Editing a nanobody against a MarR family transcriptional regulator

The target was a MarR family transcriptional regulator from Bacillota.

Target sequence: MDKTPQFNIEETFCEYLSKYYRGSNNPASSKTLEAVFHVKGSEIRRIVNSLRSKGEPICSDYDGYFYADNQHEINATIAQLTSRIQKIAKARDGLVNRTGKDD

Starting nanobody, numbered sequentially along its chain: EVQLVESGGGVVQPGGSLRLSCAASGFSFSNAFMYWYRQAAGIERELIASISLIGITRYVDSVKGRFTISRDNSENTMYLQMNSLRAEDTGLYYCAALVLTGGAYDGGEARDYWGQGTLVTVSS

Here is the predicted structure of the unmutated complex.
Amino acid sequence: MDKTPQFNIEETFCEYLSKYYRGSNNPASSKTLEAVFHVKGSEIRRIVNSLRSKGEPICSDYDGYFYADNQHEINATIAQLTSRIQKIAKARDGLVNRTGKDD
Amino acid sequence: EVQLVESGGGVVQPGGSLRLSCAASGFSFSNAFMYWYRQAAGIERELIASISLIGITRYVDSVKGRFTISRDNSENTMYLQMNSLRAEDTGLYYCAALVLTGGAYDGGEARDYWGQGTLVTVSS
Repeated sequence: MDKTPQFNIEETFCEYLSKYYRGSNNPASSKTLEAVFHVKGSEIRRIVNSLRSKGEPICSDYDGYFYADNQHEINATIAQLTSRIQKIAKARDGLVNRTGKDD
Repeated sequence: EVQLVESGGGVVQPGGSLRLSCAASGFSFSNAFMYWYRQAAGIERELIASISLIGITRYVDSVKGRFTISRDNSENTMYLQMNSLRAEDTGLYYCAALVLTGGAYDGGEARDYWGQGTLVTVSS
């Protein structure tokens, strides 16, 4: 696969994971996906975020990305995302608190 | 050996129809995203239609409603039904495949394959 335009890389990515990388015991690493799709890890993260926003059950853990086989896997990914949101909010709140102190 | 062999091209009048076929061998057809491209004289090859592993179809606007891509995995064959043909549809039509494989033993891999093309001429 080269620079030839494709209609929808996200659709291709989703079907690929659904076929070959199902369940938490069978993830695709970012390096594997970068090589297969000829993109950087940042583009993989963008694709995954876009697919999740559309309701596709793309999960992740320490070892990589996979298509969910069950709701427990989806719930675990939701918990991971929730934790990241809370950490980001904590950092933002710290900056807000500094601004309030100086004023 | 991987082969993609197009057939069904020919000469038709405007408003006519043709059905192109792409016969595939040498790879697992069900693992391939399949595409039709065309190339008119003096123009770069353009993607005109695609069909995914699960049958989702997409088209460029200029062929939407007139062309229908389909696949038959049991026959390892992809088709393009071309209706309401116009002079601007004249060109060399190529079949292409993107074969993706994965899993622990095979690792992740993508390979592109191309056919030789079949000529479609729309003239009165």

All structures and binding outcomes were computed, not measured.

The first trial, Ser30Asp + Ser52Ala + Leu100Phe + Gly108Pro, gave a large predicted loss. In the starting binder, Ser52 hydrogen-bonded to target Glu15, and Leu100 rested against target Tyr16 and Phe37. Removing the serine hydroxyl or stiffening CDR3 with proline may have hurt, but the variant could not be placed reliably.

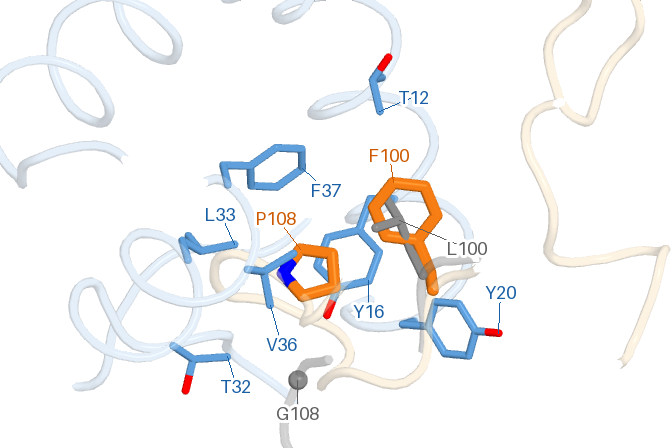
Leu100Phe and Gly108Pro laid onto the earlier pose near target Tyr16, Tyr20 and Val36, with old side chains gray, new ones orange and target residues blue. Throughout, dashed lines are the polar contacts of just the one model drawn; the discussion ignores those that don't recur across predictions.

With Ile54Phe + Ile56Arg in CDR2, computed binding went up. Phe54 preserved the packing and backbone hydrogen bond with target Glu15, while Arg56 still lay against target Glu11 and added a salt bridge to it. A positive charge plausibly suited this acidic helix, although neither edit was tested alone. Both were carried forward.

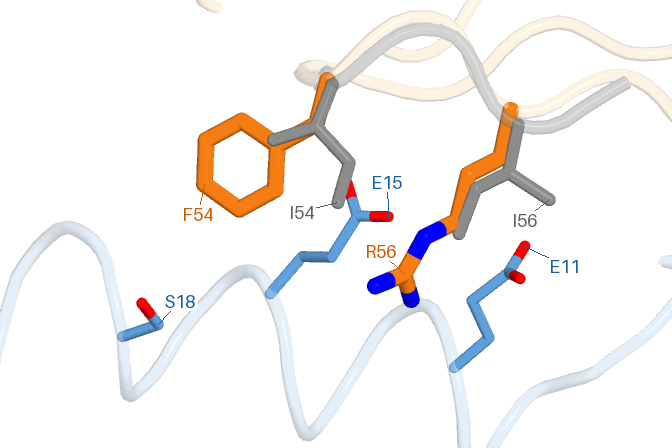
Ile56Arg and Ile54Phe beside target Glu11, Glu15 and Ser18.

Phe54Trp + Gly107Phe scored far below the best design so far. Binder Phe54 had leaned on target Glu15, and Gly107 in CDR3 had grazed target Tyr21. Either larger side chain might have been hard to accommodate, but no dependable complex emerged to show this.

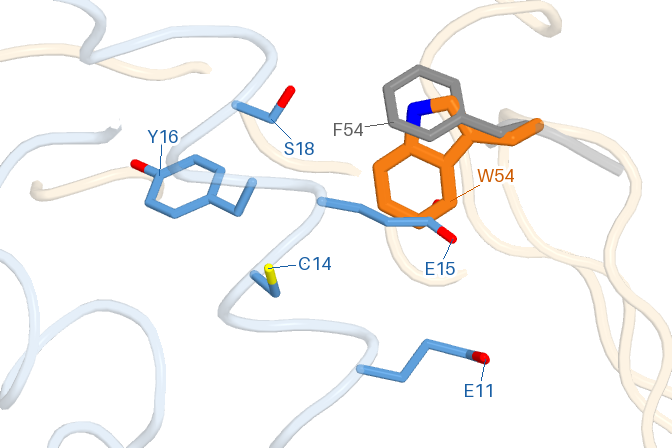
Phe54Trp overlaid on the earlier pose near target Glu11, Glu15 and Ser18.

Arg56Leu + Gly103Tyr was predicted to bind much more weakly, and its position on the target was uncertain. Leucine could not supply the salt bridge to target Glu11, and tyrosine may have crowded the spot where the Gly103 backbone in CDR3 had bonded to target Tyr21.

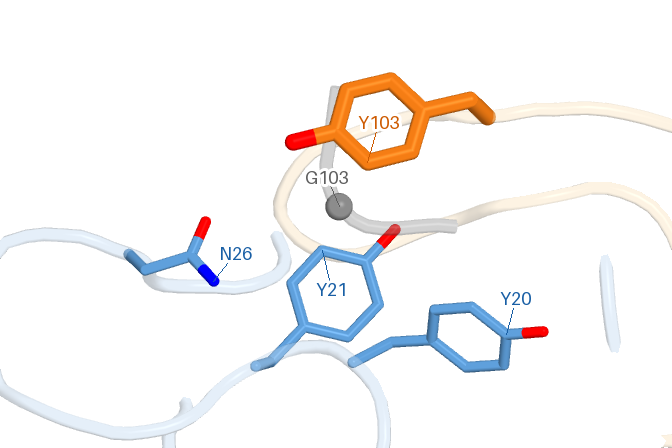
Gly103Tyr laid onto the earlier pose beside target Tyr20, Tyr21 and Asn26.

Phe33Val, alone in CDR1, brought a predicted gain and was kept. The ring had contacted target Thr12 and Glu15, whereas valine only brushed Thr12. Binder Leu53 now settled against Glu15, and the Arg56 salt bridge moved from Glu11 to Glu15. Binder Leu98 and Leu100 lost their packing with target Gln6 and Phe37, respectively. Perhaps the smaller residue let CDR2 seat better against the helix.

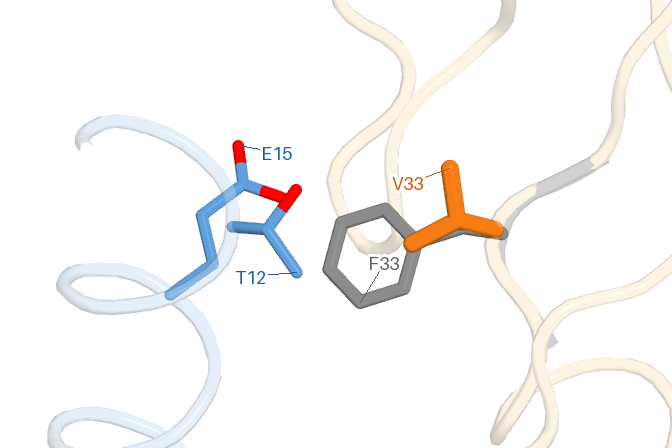
Phe33Val next to target Thr12 and Glu15.

Computed binding fell sharply with Leu53His + Gly102Ile + Gly103Phe + Gly108Met, and no trustworthy pose was found. Binder Leu53 had contacted target Glu15, and the three CDR3 glycines had all lain near target Tyr21. Glycine allows close approach and unusual backbone turns, which bulky replacements may have prevented.

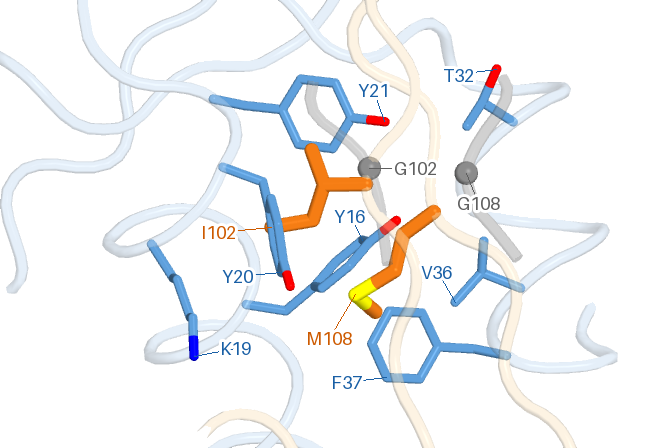
Gly108Met and Gly102Ile superimposed on the earlier pose near target Tyr16, Tyr20, Tyr21 and Val36.

Asn31Thr + Arg58Ile + Leu98Lys + Leu100Thr produced a large predicted loss. Binder Asn31 had hydrogen-bonded to target Lys19 and Tyr20, Arg58 had paired with target Glu11, and Leu100 had packed against target Tyr16. With all three CDRs altered and no reliable structure, the cause could not be isolated.

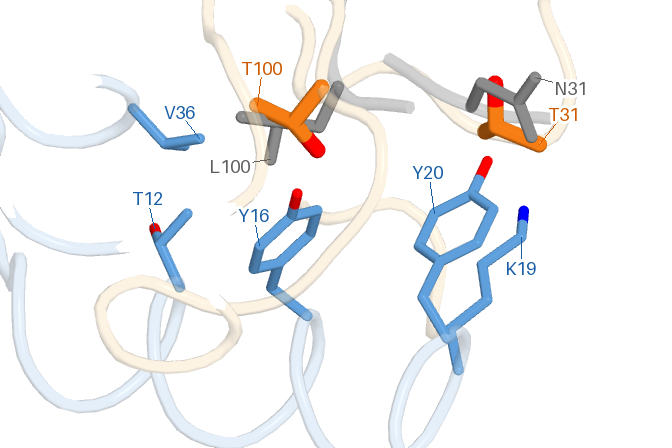
Leu100Thr and Asn31Thr on the earlier pose, with target Tyr16, Lys19 and Tyr20.

Val33Asn + Tyr59Val + Glu109Val + Ala110Trp also scored far below the best design so far. The first three binder positions had made only glancing contact, while Ala110 had sat against target Val36. Tryptophan may have been too large there, though the modelled complex was too uncertain to tell.

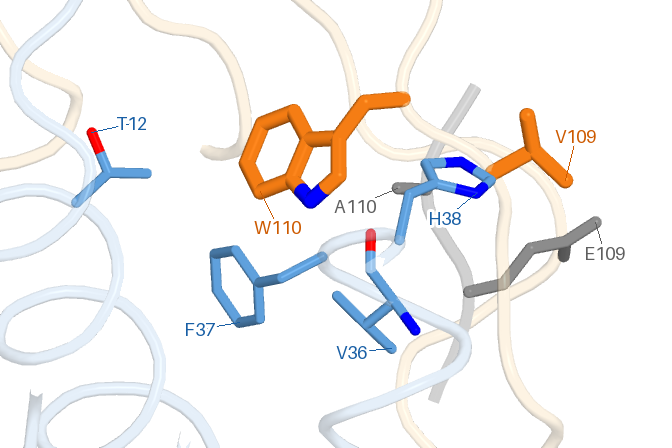
Ala110Trp and Glu109Val near target Val36, Phe37 and His38.

For Ser50Asp + Arg58Pro + Gly102Pro + Asp106Met, computed binding went down steeply, leaving the binding mode unresolved. Binder Ser50 and Arg58 had both touched target Phe7. Placing a carboxylate by that ring, losing the salt bridge to target Glu11 and constraining the backbone with prolines were all possible costs.

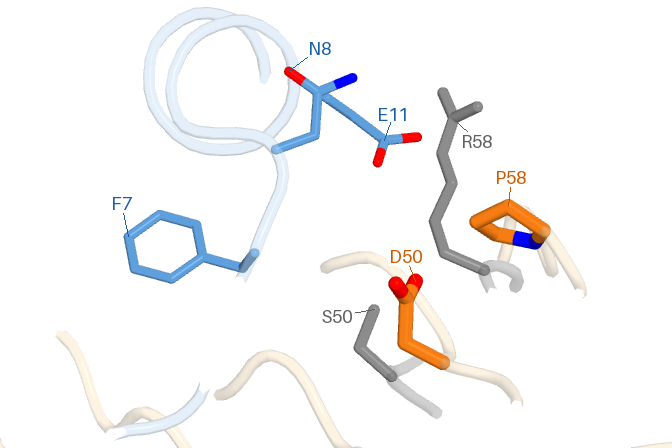
Arg58Pro and Ser50Asp beside target Phe7, Asn8 and Glu11.

Ser50Met + Thr101Asp + Gly102Leu + Gly103Val was predicted to bind far more weakly. The binder backbone at 101 and 103 had hydrogen-bonded to target Tyr16 and Tyr21. Larger side chains might have distorted this turn or crowded target Phe7, but there was no credible pose to inspect.

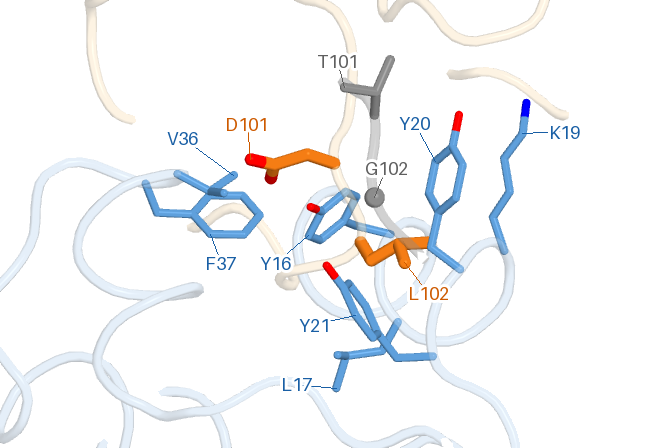
Gly102Leu and Thr101Asp overlaid on the earlier pose near target Tyr16, Tyr20 and Tyr21.

Thr101Ser by itself gave a predicted loss. This CDR3 residue shed only a methyl group and kept its backbone hydrogen bond to target Tyr16, so the contacts did not explain the result.

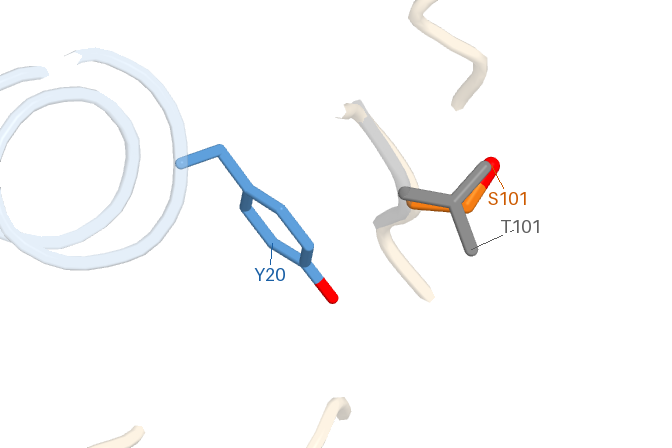
Thr101Ser beside target Tyr20.

A large predicted loss followed Tyr35Ala + Leu53Ile + Arg56Lys + Glu109Leu. Binder Tyr35 had rested on target Gln6, and Leu53 and Arg56 had engaged target Glu15. Alanine removed a ring, and even the two conservative edits changed shape or reach, but the uncertain structure singled out none of them.

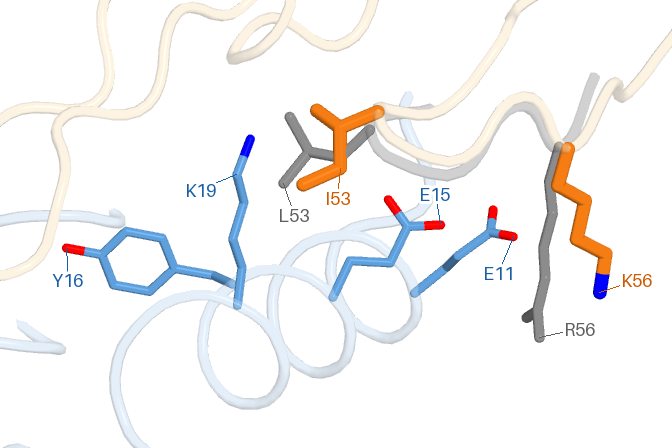
Leu53Ile and Arg56Lys near target Glu11, Glu15 and Lys19.

Asn31Asp + Phe54Arg + Arg56Ile + Leu100Phe scored below the best design so far. Asp31 gained a salt bridge to target Lys19, Arg54 hydrogen-bonded to target Ser18, and Phe100 spread across target Thr12, Tyr16, Tyr20, Val36 and Phe37. However, position 56 lost its salt bridge to target Glu15, and binder Tyr35 and Ala110 no longer packed against target Gln6 and Val36. These losses may have outweighed the new contacts.

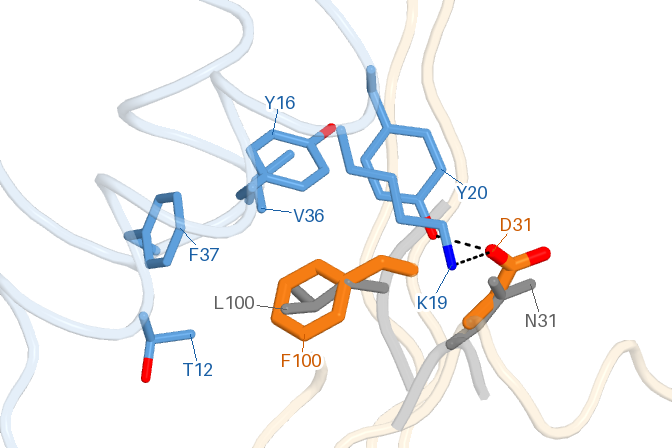
Leu100Phe and Asn31Asp among target Tyr16, Lys19, Tyr20, Val36 and Phe37.

The single edit Leu98Asn sent computed binding far down, with no reliable placement. Binder Leu98 had only skimmed target Gln6 and Thr12, so direct contacts explained little. Its hydrophobic side chain may instead have supported the base of CDR3.

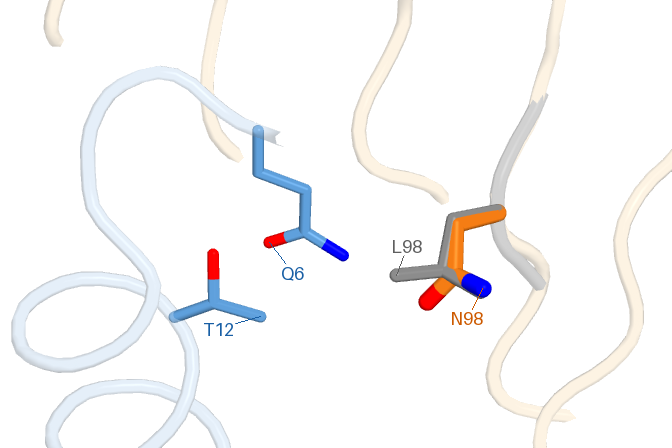
Leu98Asn laid onto the earlier pose near target Gln6 and Thr12.

Ser30Asp + Asn31Asp + Thr101Ser + Glu109Gly was predicted to bind more tightly, and all four edits were kept. Asp31 turned a hydrogen bond with target Lys19 into a salt bridge, and packed against target Tyr20 while still hydrogen-bonding to it. Binder Phe54 also reached Lys19, and contacts at the other edited positions were unchanged. Charge pairing was a plausible reason, but Asn31Asp was never tested alone, and both it and Thr101Ser had appeared in lower-scoring variants.

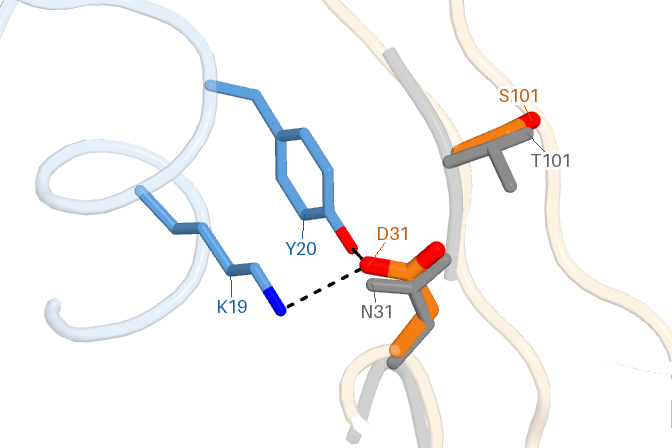
Asn31Asp and Thr101Ser with target Lys19 and Tyr20.

Gly102Phe caused a large predicted loss. Its ring lay against target Tyr20, while binder Ala110 exchanged its packing with target Val36 for backbone hydrogen bonds to Val36 and His38. That shift suggested that making room for the ring had rearranged CDR3 unfavorably.

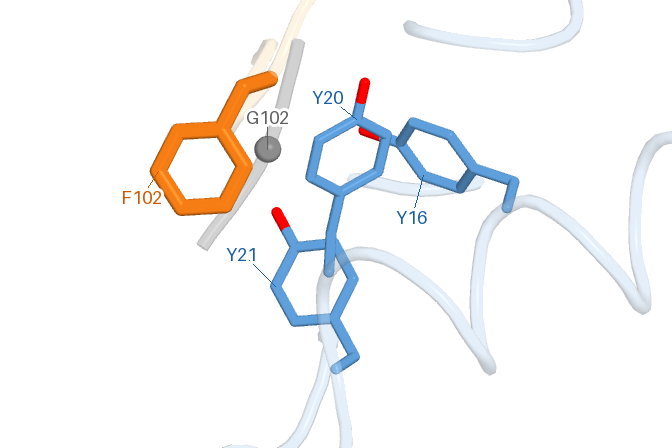
Gly102Phe beside target Tyr16, Tyr20 and Tyr21.

The best design overall carried Ser30Asp + Asn31Asp + Phe33Val + Ile54Phe + Ile56Arg + Thr101Ser + Glu109Gly. Its computed binding was far above that of the start, and its interface was confidently modelled.

Final sequence: EVQLVESGGGVVQPGGSLRLSCAASGFSFDDAVMYWYRQAAGIERELIASISLFGRTRYVDSVKGRFTISRDNSENTMYLQMNSLRAEDTGLYYCAALVLSGGAYDGGGARDYWGQGTLVTVSS

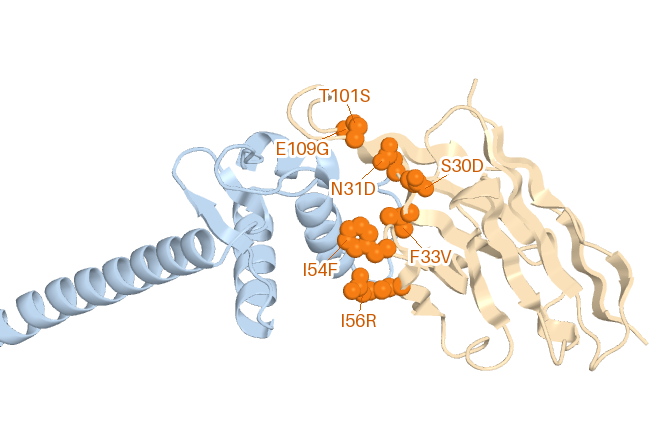
The final complex, with the target pale blue, the binder pale orange and side chains that differ from the start as orange spheres.

The predictions favored a binder that matched the charges along the target helix: Arg58 for target Glu11, Arg56 for target Glu15, and Asp31 for target Lys19. Binder Ser52 and the backbone of Leu53 and Phe54 added hydrogen bonds to Glu15, with both hydrophobic side chains packed against it. Valine was preferred to phenylalanine at binder position 33. Binder Leu47, Ser50 and Val60 met target Phe7, while Leu100 and the small Ala110 met target Tyr16 and Val36.

The predictions also favored keeping hydrophobic Leu98 and a glycine-rich CDR3 whose backbone could bond to the target's tyrosines. The clearest things to avoid were polar asparagine at binder position 98 and a bulky ring at 102. Replacing the other CDR3 glycines or either CDR2 arginine also accompanied predicted losses, though these were tried only alongside other edits.